Sequence changes in a minibinder against a receptor binding protein

The target is a receptor binding protein, of which the sequence here may be only one domain.

Target sequence: MRKNGWAFLELSWKSSASGSWESGNIGTIPVGYRPARNLRFQPIVQNAINHKWVKVDADGTLSYSNAGGAQDNSAFALYASWPLP

Starting binder sequence: SNLSALLSEEEMVAAEREAFRKAGVDVSKFELQASITEDEQGGEGIIPLVAVEFDIVPLGDVSDKELERAAEAAAEFAENSPLLRRLRERFAAQ

The two are predicted to dock like this:
């Protein structure tokens, strides 16, 4: 049996980290849904001057990071997809 | 989730069959399966996660060359299919 596929993530999250360059954990992506390499996505952030990333790592870690500049604990949303190895 | 409302396993198998035919793969020698699975993330929240997977299963003895050809066609379909591209774009637009 040979498998090919895509994973799709629908995320809505509220930041608990409010400072520049701070990060937070969101959860763990199950085996079988993980990407082949660490990925970075840009979410839609409710406070538009907050720039954040969502990180989807090959080891299953799902987390976010604040960028520099003005930050608060703004909510954010992401629709992401990636190929399955 | 919204993705499961947009997808049909039957339509995905039909698209893969057509991709196989265009690649010269004898579709009668393989069972083509598509699955849509939904899961929830581990941790302190419920975060919807959907996987779309395509499986090929030989229905009898096939040559190594035939199996390799089918595997290549399946990988090409999964990576480059206009159907999957349209689904990814519609998902991102929500």
């Amino acid at each position: 049996m040979r498998k090919n596929g895509w994973a799709f993530l629908e995320l809505s999250w509220k930041s608990s980290a409010s400072g520049s360059w701070e990060s937070g954990n969101i959860g763990t992506i199950p085996v079988g849904y993980r990407p082949a390499r660490n990925l970075r996505f840009q979410p839609i952030v409710q406070n538009a001057i907050n720039h954040k990333w969502v990180k989807v790592d090959a080891d299953g870690t799902l987390s976010y990071s604040n960028a520099g500049g003005a930050q608060d604990n703004s909510a954010f949303a992401l629709y992401a997809s990636w190929p399955l190895p | 989730s919204n993705l499961s409302a947009l997808l049909s396993e039957e339509e995905m198998v039909a698209a893969e069959r057509e991709a196989f035919r265009k690649a010269g793969v004898d579709v009668s020698k393989f069972e083509l399966q598509a699955s849509i699975t939904e899961d929830e993330q581990g941790g302190e929240g419920i975060i919807p996660l959907v996987a779309v997977e395509f499986d090929i299963v030989p229905l009898g003895d096939v040559s190594d060359k035939e199996l390799e050809r089918a595997a290549e066609a399946a990988a090409e379909f999964a990576e480059n299919s206009p159907l999957l591209r349209r689904l990814r774009e519609r998902f991102a637009a929500q």

In this document, structures and binding effects alike are inferred by computation; none was observed in an experiment.

The first mutant carried Asp39→Leu + Leu49→Trp + Asp55→Ala + Phe91→Thr, and it was predicted to bind less well than the starting sequence, which therefore remained the parent sequence. Asp39 lies in the binder's first strand, Leu49 and Asp55 in its second, and Phe91 in its third helix. The set removed two acidic groups and an aromatic ring while adding a larger one at position 49. Neither the parent nor the mutant had a reliably modelled placement on the target, so contacts cannot explain the result, and no single mutation can be blamed.

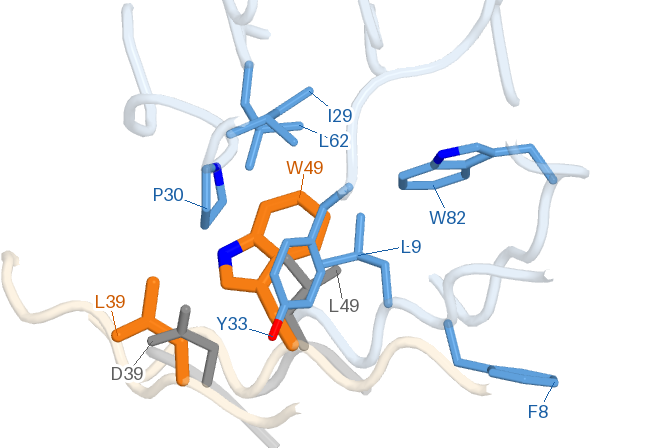
Close-up of Leu49→Trp and Asp39→Leu, with the old side chains in gray, the new ones in orange and target residues, among them Phe8, Tyr33 and Trp82, in blue. Here and below, any dashes link polar atoms that lie close in one sampled model; the discussion ignores those that don't recur across predictions.

The next mutant combined Ala51→Gln + Glu53→Asp + Phe54→Glu + Ala78→Gly. The calculation disfavored it, and the starting sequence was kept. Three of the changes fell in the second strand and one, Ala78→Gly, in the second helix. The most drastic swap in chemistry was Phe54→Glu, an aromatic ring exchanged for a negative charge. Again there was no dependable placement before or after, so the cause stays open and the four effects cannot be separated.

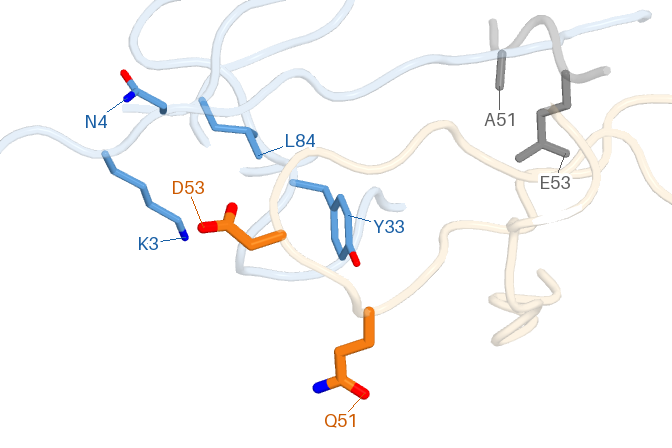
Close-up of Ala51→Gln and Glu53→Asp, with the old binder laid onto the new pose and target residues Lys3, Asn4, Tyr33 and Leu84 drawn.

Val50→Ser, in the middle of the second strand, was tested alone. It was predicted to strengthen binding by a large margin and became the new parent sequence. No trustworthy contact could be assigned to Val50 beforehand. In the mutant, the backbone of Ser50 hydrogen-bonded to the backbone of target Phe8, joining the binder's strand to one of the target's. Because that bond does not involve the side chain, it does not itself show why serine was preferred; serine's smaller size and greater polarity may have mattered.

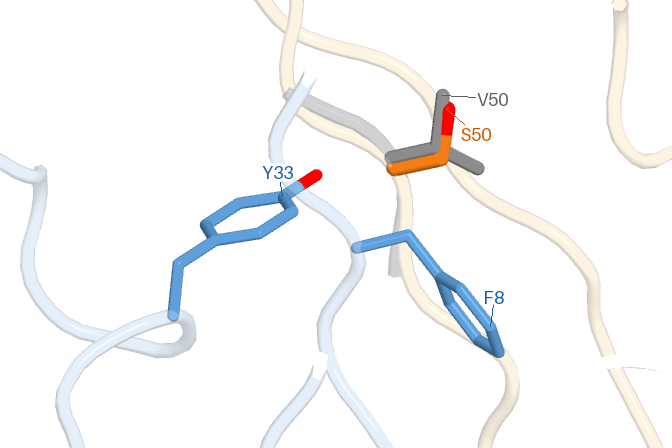
Close-up of Val50→Ser, with target residues Phe8 and Tyr33.

Ile46→Thr, near the start of the same strand, was then made on the Ser50 parent. The score hardly moved, and the parent sequence was retained. Neither Ile46 nor Thr46 had a lasting contact with the target in these models. That fits the result: exchanging a greasy side chain for a more polar one should matter little where neither reaches the partner.

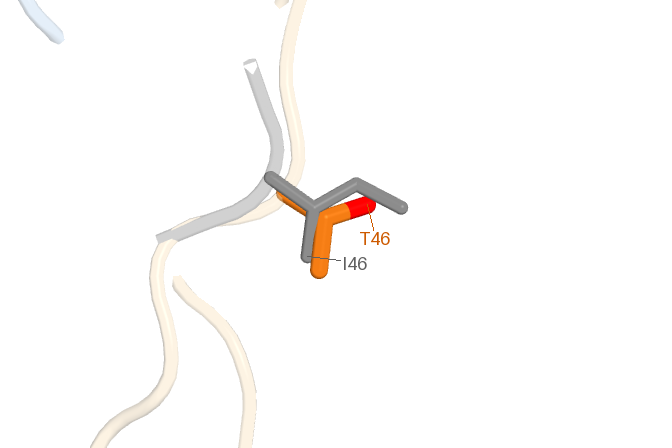
Close-up of Ile46→Thr, with no target residue near enough to be drawn.

Pro48→Lys, two residues before Ser50, was superior by the score and was carried forward. The backbone of residue 48 hydrogen-bonded to the backbone of target Glu10 in both versions, but only the lysine side chain also lay against Glu10. Opposite charges offer a likely reason for the gain. Elsewhere, binder Glu44 came into contact with target Trp13 and Ile46 paired with Ser12, while Ile47 lost its contact with Leu11 and Leu49 its contact with Pro30.

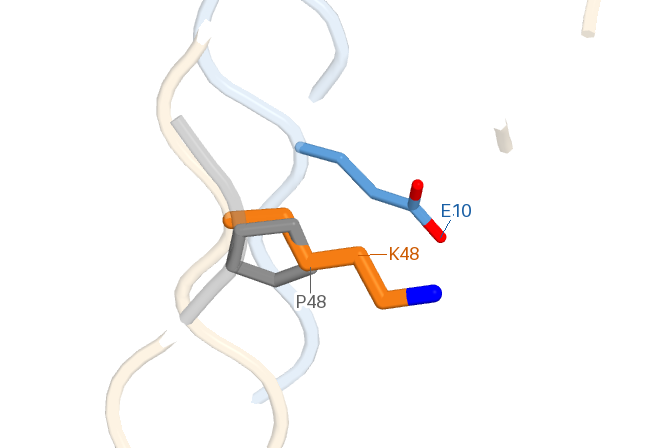
Close-up of Pro48→Lys beside target residue Glu10.

A mutant with Asp39→Tyr + Ile46→Thr + Val57→Glu + Leu84→Met followed, built on the Lys48 parent. It was expected to help, and all four mutations entered the new parent sequence. At position 39, aspartate had touched target Tyr33; tyrosine touched both Pro30 and Tyr33, surfaces that an aromatic ring could plausibly suit. Thr46 kept the backbone bond to Ser12 but lost isoleucine's side-chain contact. Glu57 made only a marginal contact with Met1, where Val57 had none, and Met84, in the third helix, met Trp6 more fully than Leu84 had. Ile56 also gained backbone pairing with Arg2, whereas Gln41 lost a bond to the backbone of Thr28. The gain belongs to the set; Ile46→Thr alone had been neutral in an earlier parent.

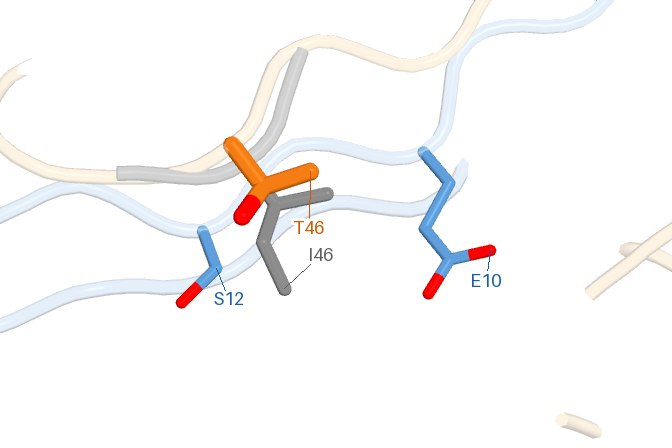
Close-up of Ile46→Thr, with target residues Glu10 and Ser12.

Asp55→Gln, toward the end of the second strand, was predicted to leave binding about the same, so Asp55 stayed. Both side chains rested against target Met1 and Lys3. Aspartate could attract the positive lysine, yet the neutral and longer glutamine scored about as well, which suggests that the negative charge contributes little here.

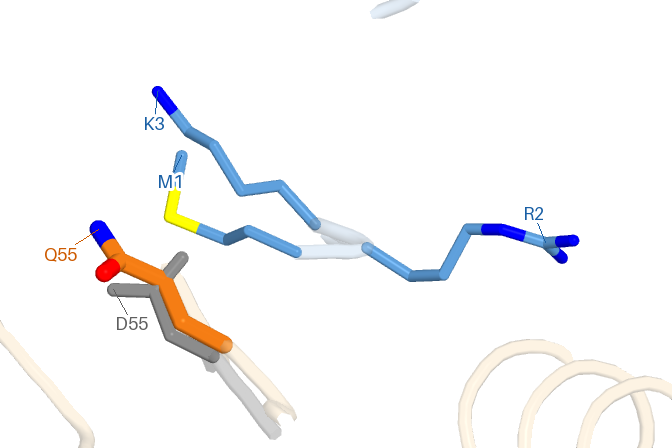
Close-up of Asp55→Gln, with target residues Met1, Arg2 and Lys3.

Glu44→Asp + Leu49→Glu + Glu57→Gln + Glu68→Gln came next, and this mutant was disfavored by the calculation; the parent sequence was unchanged. Leu49 had sat among target Leu9, Ile29, Tyr33 and Trp82. Glu49 kept the first three but lost Trp82, and a charged group is probably a poor match for such a largely nonpolar surface. Asp44 still touched Trp13, Gln57 gave up the faint contact with Met1, and residue 68 had no steady contact either way. The backbone of binder Glu38 also lost its hydrogen bond to Tyr33. The drop cannot be assigned to one mutation.

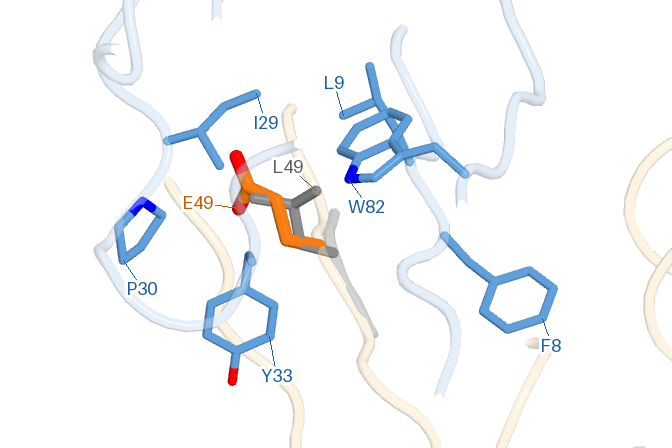
Close-up of Leu49→Glu, with target residues that include Leu9, Ile29, Tyr33 and Trp82.

The mutant bearing Thr46→Asn + Leu49→Ala + Glu53→Tyr + Ala78→Ser was inferior by the score, and the parent was kept. Ala49 retained only Tyr33 of leucine's four target contacts, as its short side chain would suggest. Tyr53 gave up the salt bridge between Glu53 and target Lys3, though it touched Arg2 and Leu84 and hydrogen-bonded to the backbone of Gly32. Asn46 and Ser78 preserved the bonds their predecessors had made to Ser12 and Trp6. Ile56 lost its pairing with Arg2. Several losses coincided, so their shares are unknown.

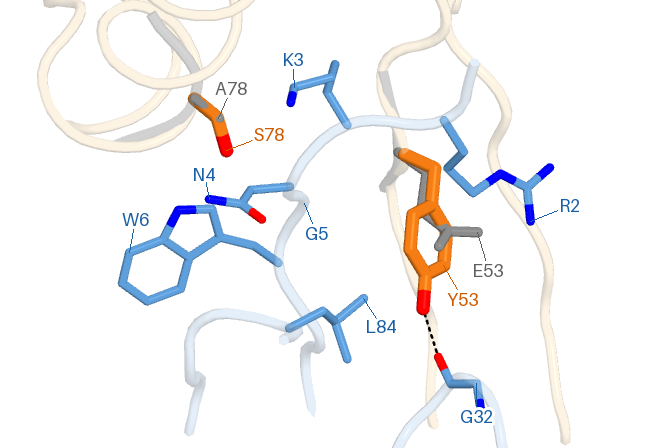
Close-up of Glu53→Tyr and Ala78→Ser, with target residues that include Arg2, Lys3, Trp6 and Leu84.

Glu44→Arg + Leu49→Met + Phe54→Met + Arg88→Leu was predicted to weaken binding greatly, leaving the parent sequence in place. Arg44 actually gained contacts, bonding to target Lys14 and the backbone of Ser15. Met49 held all four of leucine's neighbors, and Met54 kept its backbone pairing with Asn4. In the third helix, however, Arg88 had lain across target Trp6 and Phe8, and Leu88 kept only Phe8. The shorter, uncharged side chain may have been costly, but the combination does not prove it. Contacts from binder Phe91 to Ala80 and Gln94 to Tyr79 also disappeared.

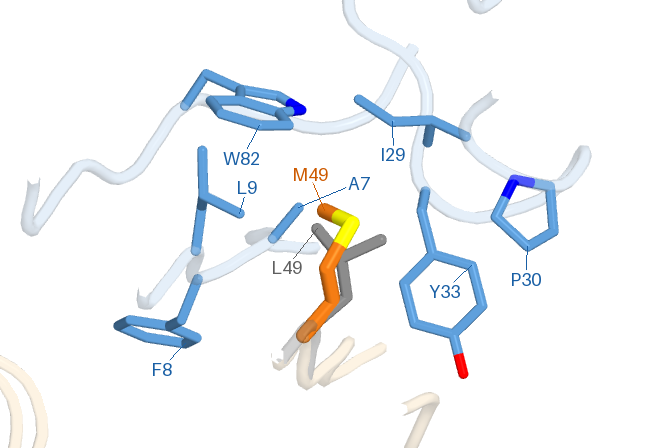
Close-up of Leu49→Met, with target residues that include Leu9, Ile29, Tyr33 and Trp82.

Ser50→Arg, at the center of the second strand, was expected to hurt, and Ser50 was retained. The backbone bond to target Phe8 survived, and the arginine side chain gained no recorded contact. The listed contacts therefore do not account for the loss, although a long, charged side chain may simply fit this position less well than serine.

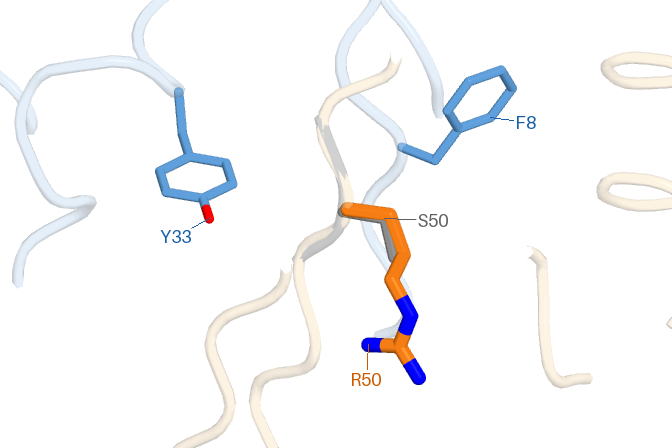
Close-up of Ser50→Arg, with target residues Phe8 and Tyr33.

Lys48→Glu + Ile56→Val + Ala71→Arg + Gln94→Asn was disfavored by the calculation, and none of the four was adopted. Glu48 kept the backbone bond but placed a negative charge near target Glu10, where repulsion is the likely consequence. Val56 lost the pairing with Arg2, Arg71 lost alanine's contact with that same residue, and Asn94 turned from target Tyr79 to Ile44. The separate costs cannot be told apart.

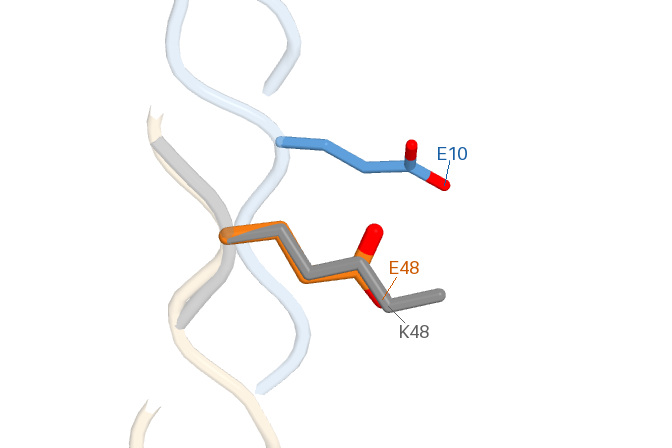
Close-up of Lys48→Glu beside target residue Glu10.

Ala78→Leu, in the second helix, was predicted to weaken binding, so the parent sequence stood. The backbone of Ala78 had hydrogen-bonded to target Trp6. Leu78 lost that bond and instead touched Asn4 and Gly5. Its greater bulk may have disturbed the close approach of the helix; the Glu53 salt bridge with Lys3 vanished too.

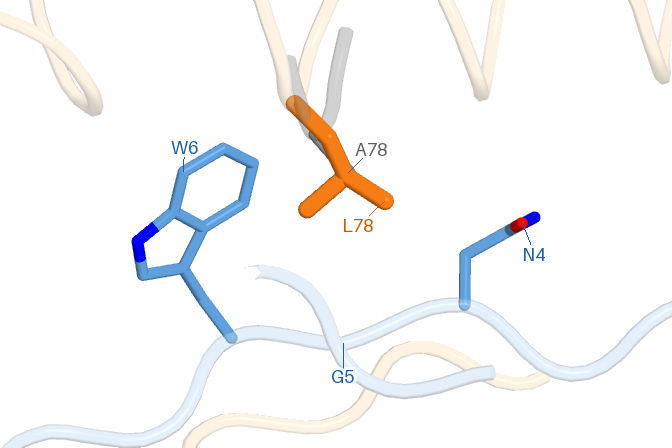
Close-up of Ala78→Leu, with target residues Asn4, Gly5 and Trp6.

Ala74→Gln, one helical turn earlier, was inferior by the score and was not kept. Ala74 had only grazed target Asn4, while Gln74 hydrogen-bonded to it and lay against it. At the same time, Ile56 lost its backbone bond and contact with Arg2, and Ala71 lost its contact there. The local gain apparently did not repay what a larger side chain displaced.

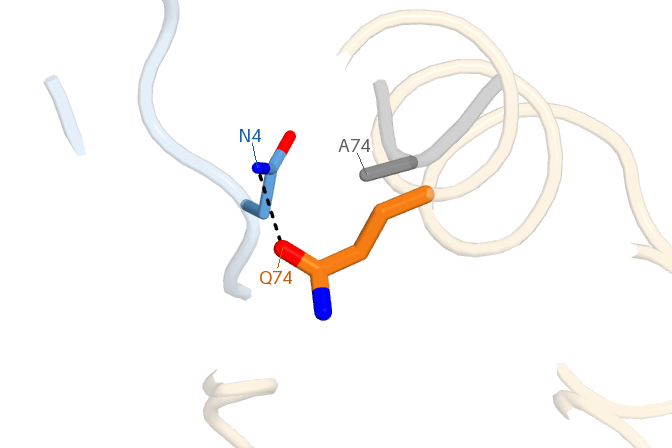
Close-up of Ala74→Gln beside target residue Asn4.

Leu49→Val, back in the second strand, was predicted to make little difference, and leucine was retained. Valine reached target Leu9, Tyr33 and Trp82 but not Ile29, consistent with its smaller size. It remained nonpolar, which may be why the score held even though the Glu53 salt bridge with Lys3 was lost.

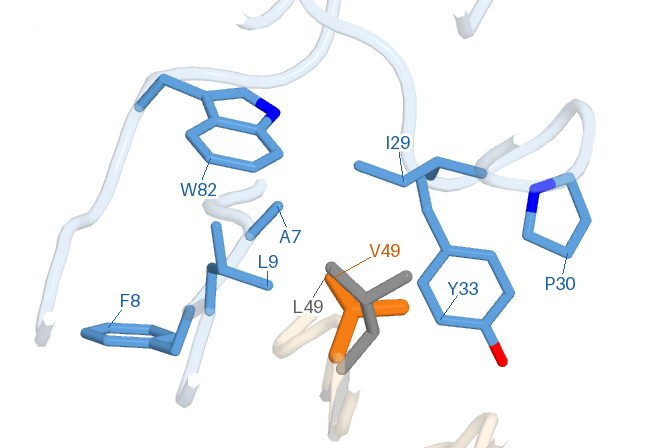
Close-up of Leu49→Val, with target residues that include Leu9, Ile29, Tyr33 and Trp82.

Ser1→Arg + Glu44→Asn + Ser50→Phe + Ala71→Trp was expected to hurt, and the parent remained as before. Arg1 made slight contact with target Glu10, Asn44 added hydrogen bonds to Lys14, and Trp71 still touched Arg2. Phe50 kept the backbone bond to Phe8 and added side-chain contact. More contacts did not bring a better score; the contacts do not show why, or which mutation was responsible.

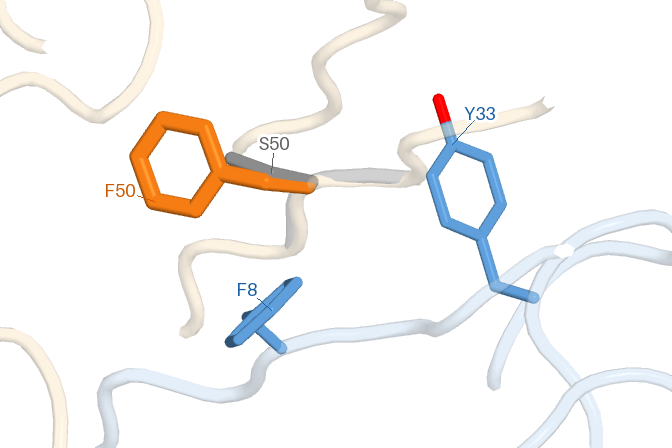
Close-up of Ser50→Phe, with target residues Phe8 and Tyr33.

Thr46→Glu was scored as roughly neutral, and Thr46 was kept. The backbone bond to target Ser12 was present in both versions, and neither side chain had a recorded contact. The position seems to serve mainly through its backbone, which would explain its indifference to added charge.

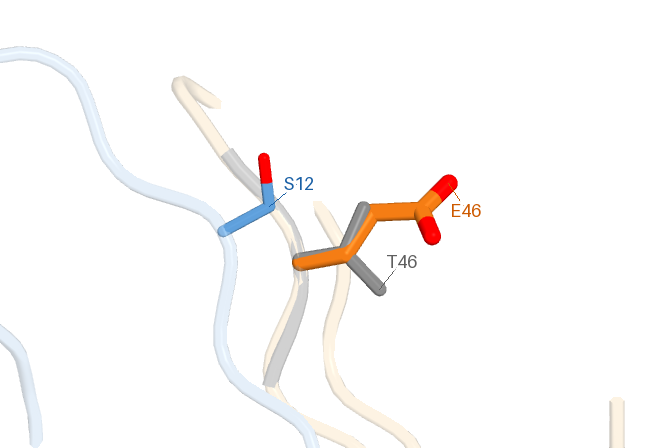
Close-up of Thr46→Glu beside target residue Ser12.

Leu49→Phe also left the predicted binding about level, and the parent sequence did not change. Phenylalanine kept leucine's four target neighbors and added Pro30. Binder Gln41 and Glu57 gained hydrogen bonds to the target's backbone, while Ile47 lost Leu62. The nonpolar surface seems to accept this larger ring without rewarding it.

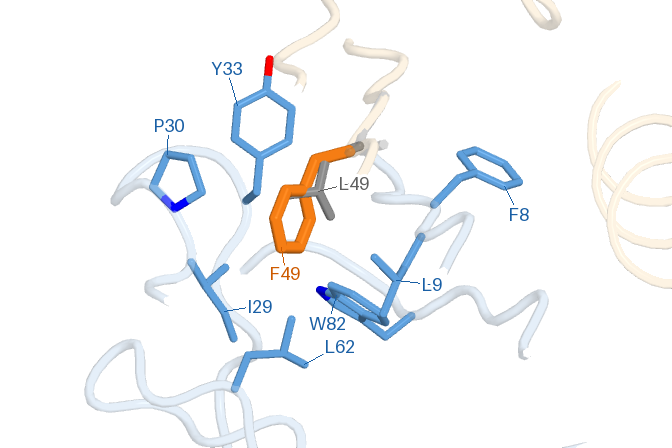
Close-up of Leu49→Phe, with target residues that include Ile29, Pro30, Tyr33 and Trp82.

Arg88→Ala, in the third helix, was predicted to weaken binding greatly, so Arg88 was retained. Arginine's contacts with target Trp6 and Phe8 shrank to a slight touch on Phe8. Binder Leu87 also lost Phe8, and the Glu53 salt bridge with Lys3 was gone. Losing arginine's long, charged side chain is the probable root of the drop.

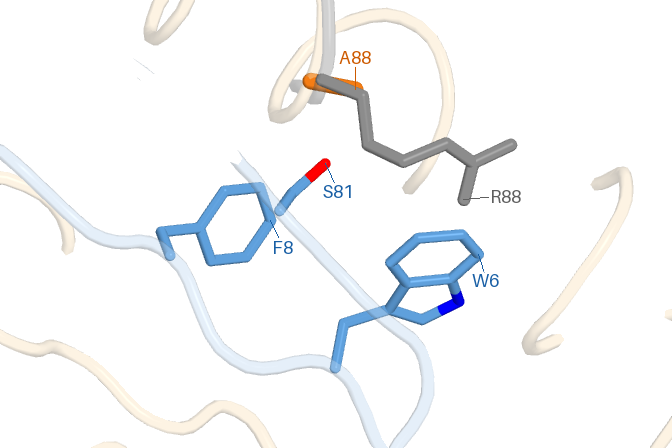
Close-up of Arg88→Ala, with target residues Trp6, Phe8 and Ser81.

The best design overall was thus the parent sequence formed by Val50→Ser, Pro48→Lys and the set Asp39→Tyr + Ile46→Thr + Val57→Glu + Leu84→Met. It was predicted to be far superior to the start, with a confidently modelled interface.

Final binder sequence: SNLSALLSEEEMVAAEREAFRKAGVDVSKFELQASITEYEQGGEGTIKLSAVEFDIEPLGDVSDKELERAAEAAAEFAENSPLMRRLRERFAAQ

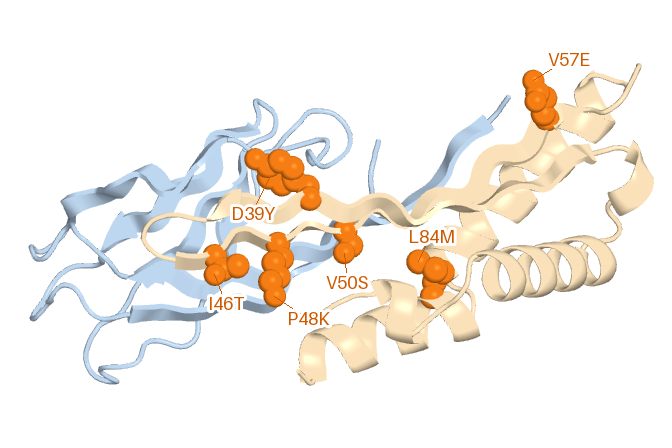
The whole final complex, with the target in pale blue, the binder in pale orange and the side chains that differ from the start as orange spheres.

The predictions favor a binder whose second strand pairs with the target's edge, through backbone bonds from residues 46, 48, 50, 52, 54 and 56 to target Ser12, Glu10, Phe8, Trp6, Asn4 and Arg2. Within that strand, they favor small, polar serine at 50 over valine or arginine, and lysine at 48, facing Glu10, over proline; glutamate there appeared only in a losing combination. Position 49 wants a nonpolar side chain: leucine, valine and phenylalanine scored alike, while glutamate and alanine fared poorly only in company. Positions 46 and 55 are more forgiving. From the helices, the predictions favor arginine at 88, against Trp6 and Phe8, and alanine at 74 and 78, where larger side chains were disfavored. Phe91 touches several target residues and looks worth keeping, as does tyrosine at 39, though neither was tested alone. What to avoid, by these predictions, is trimming Arg88, crowding the second helix, or trusting a new contact that costs others elsewhere.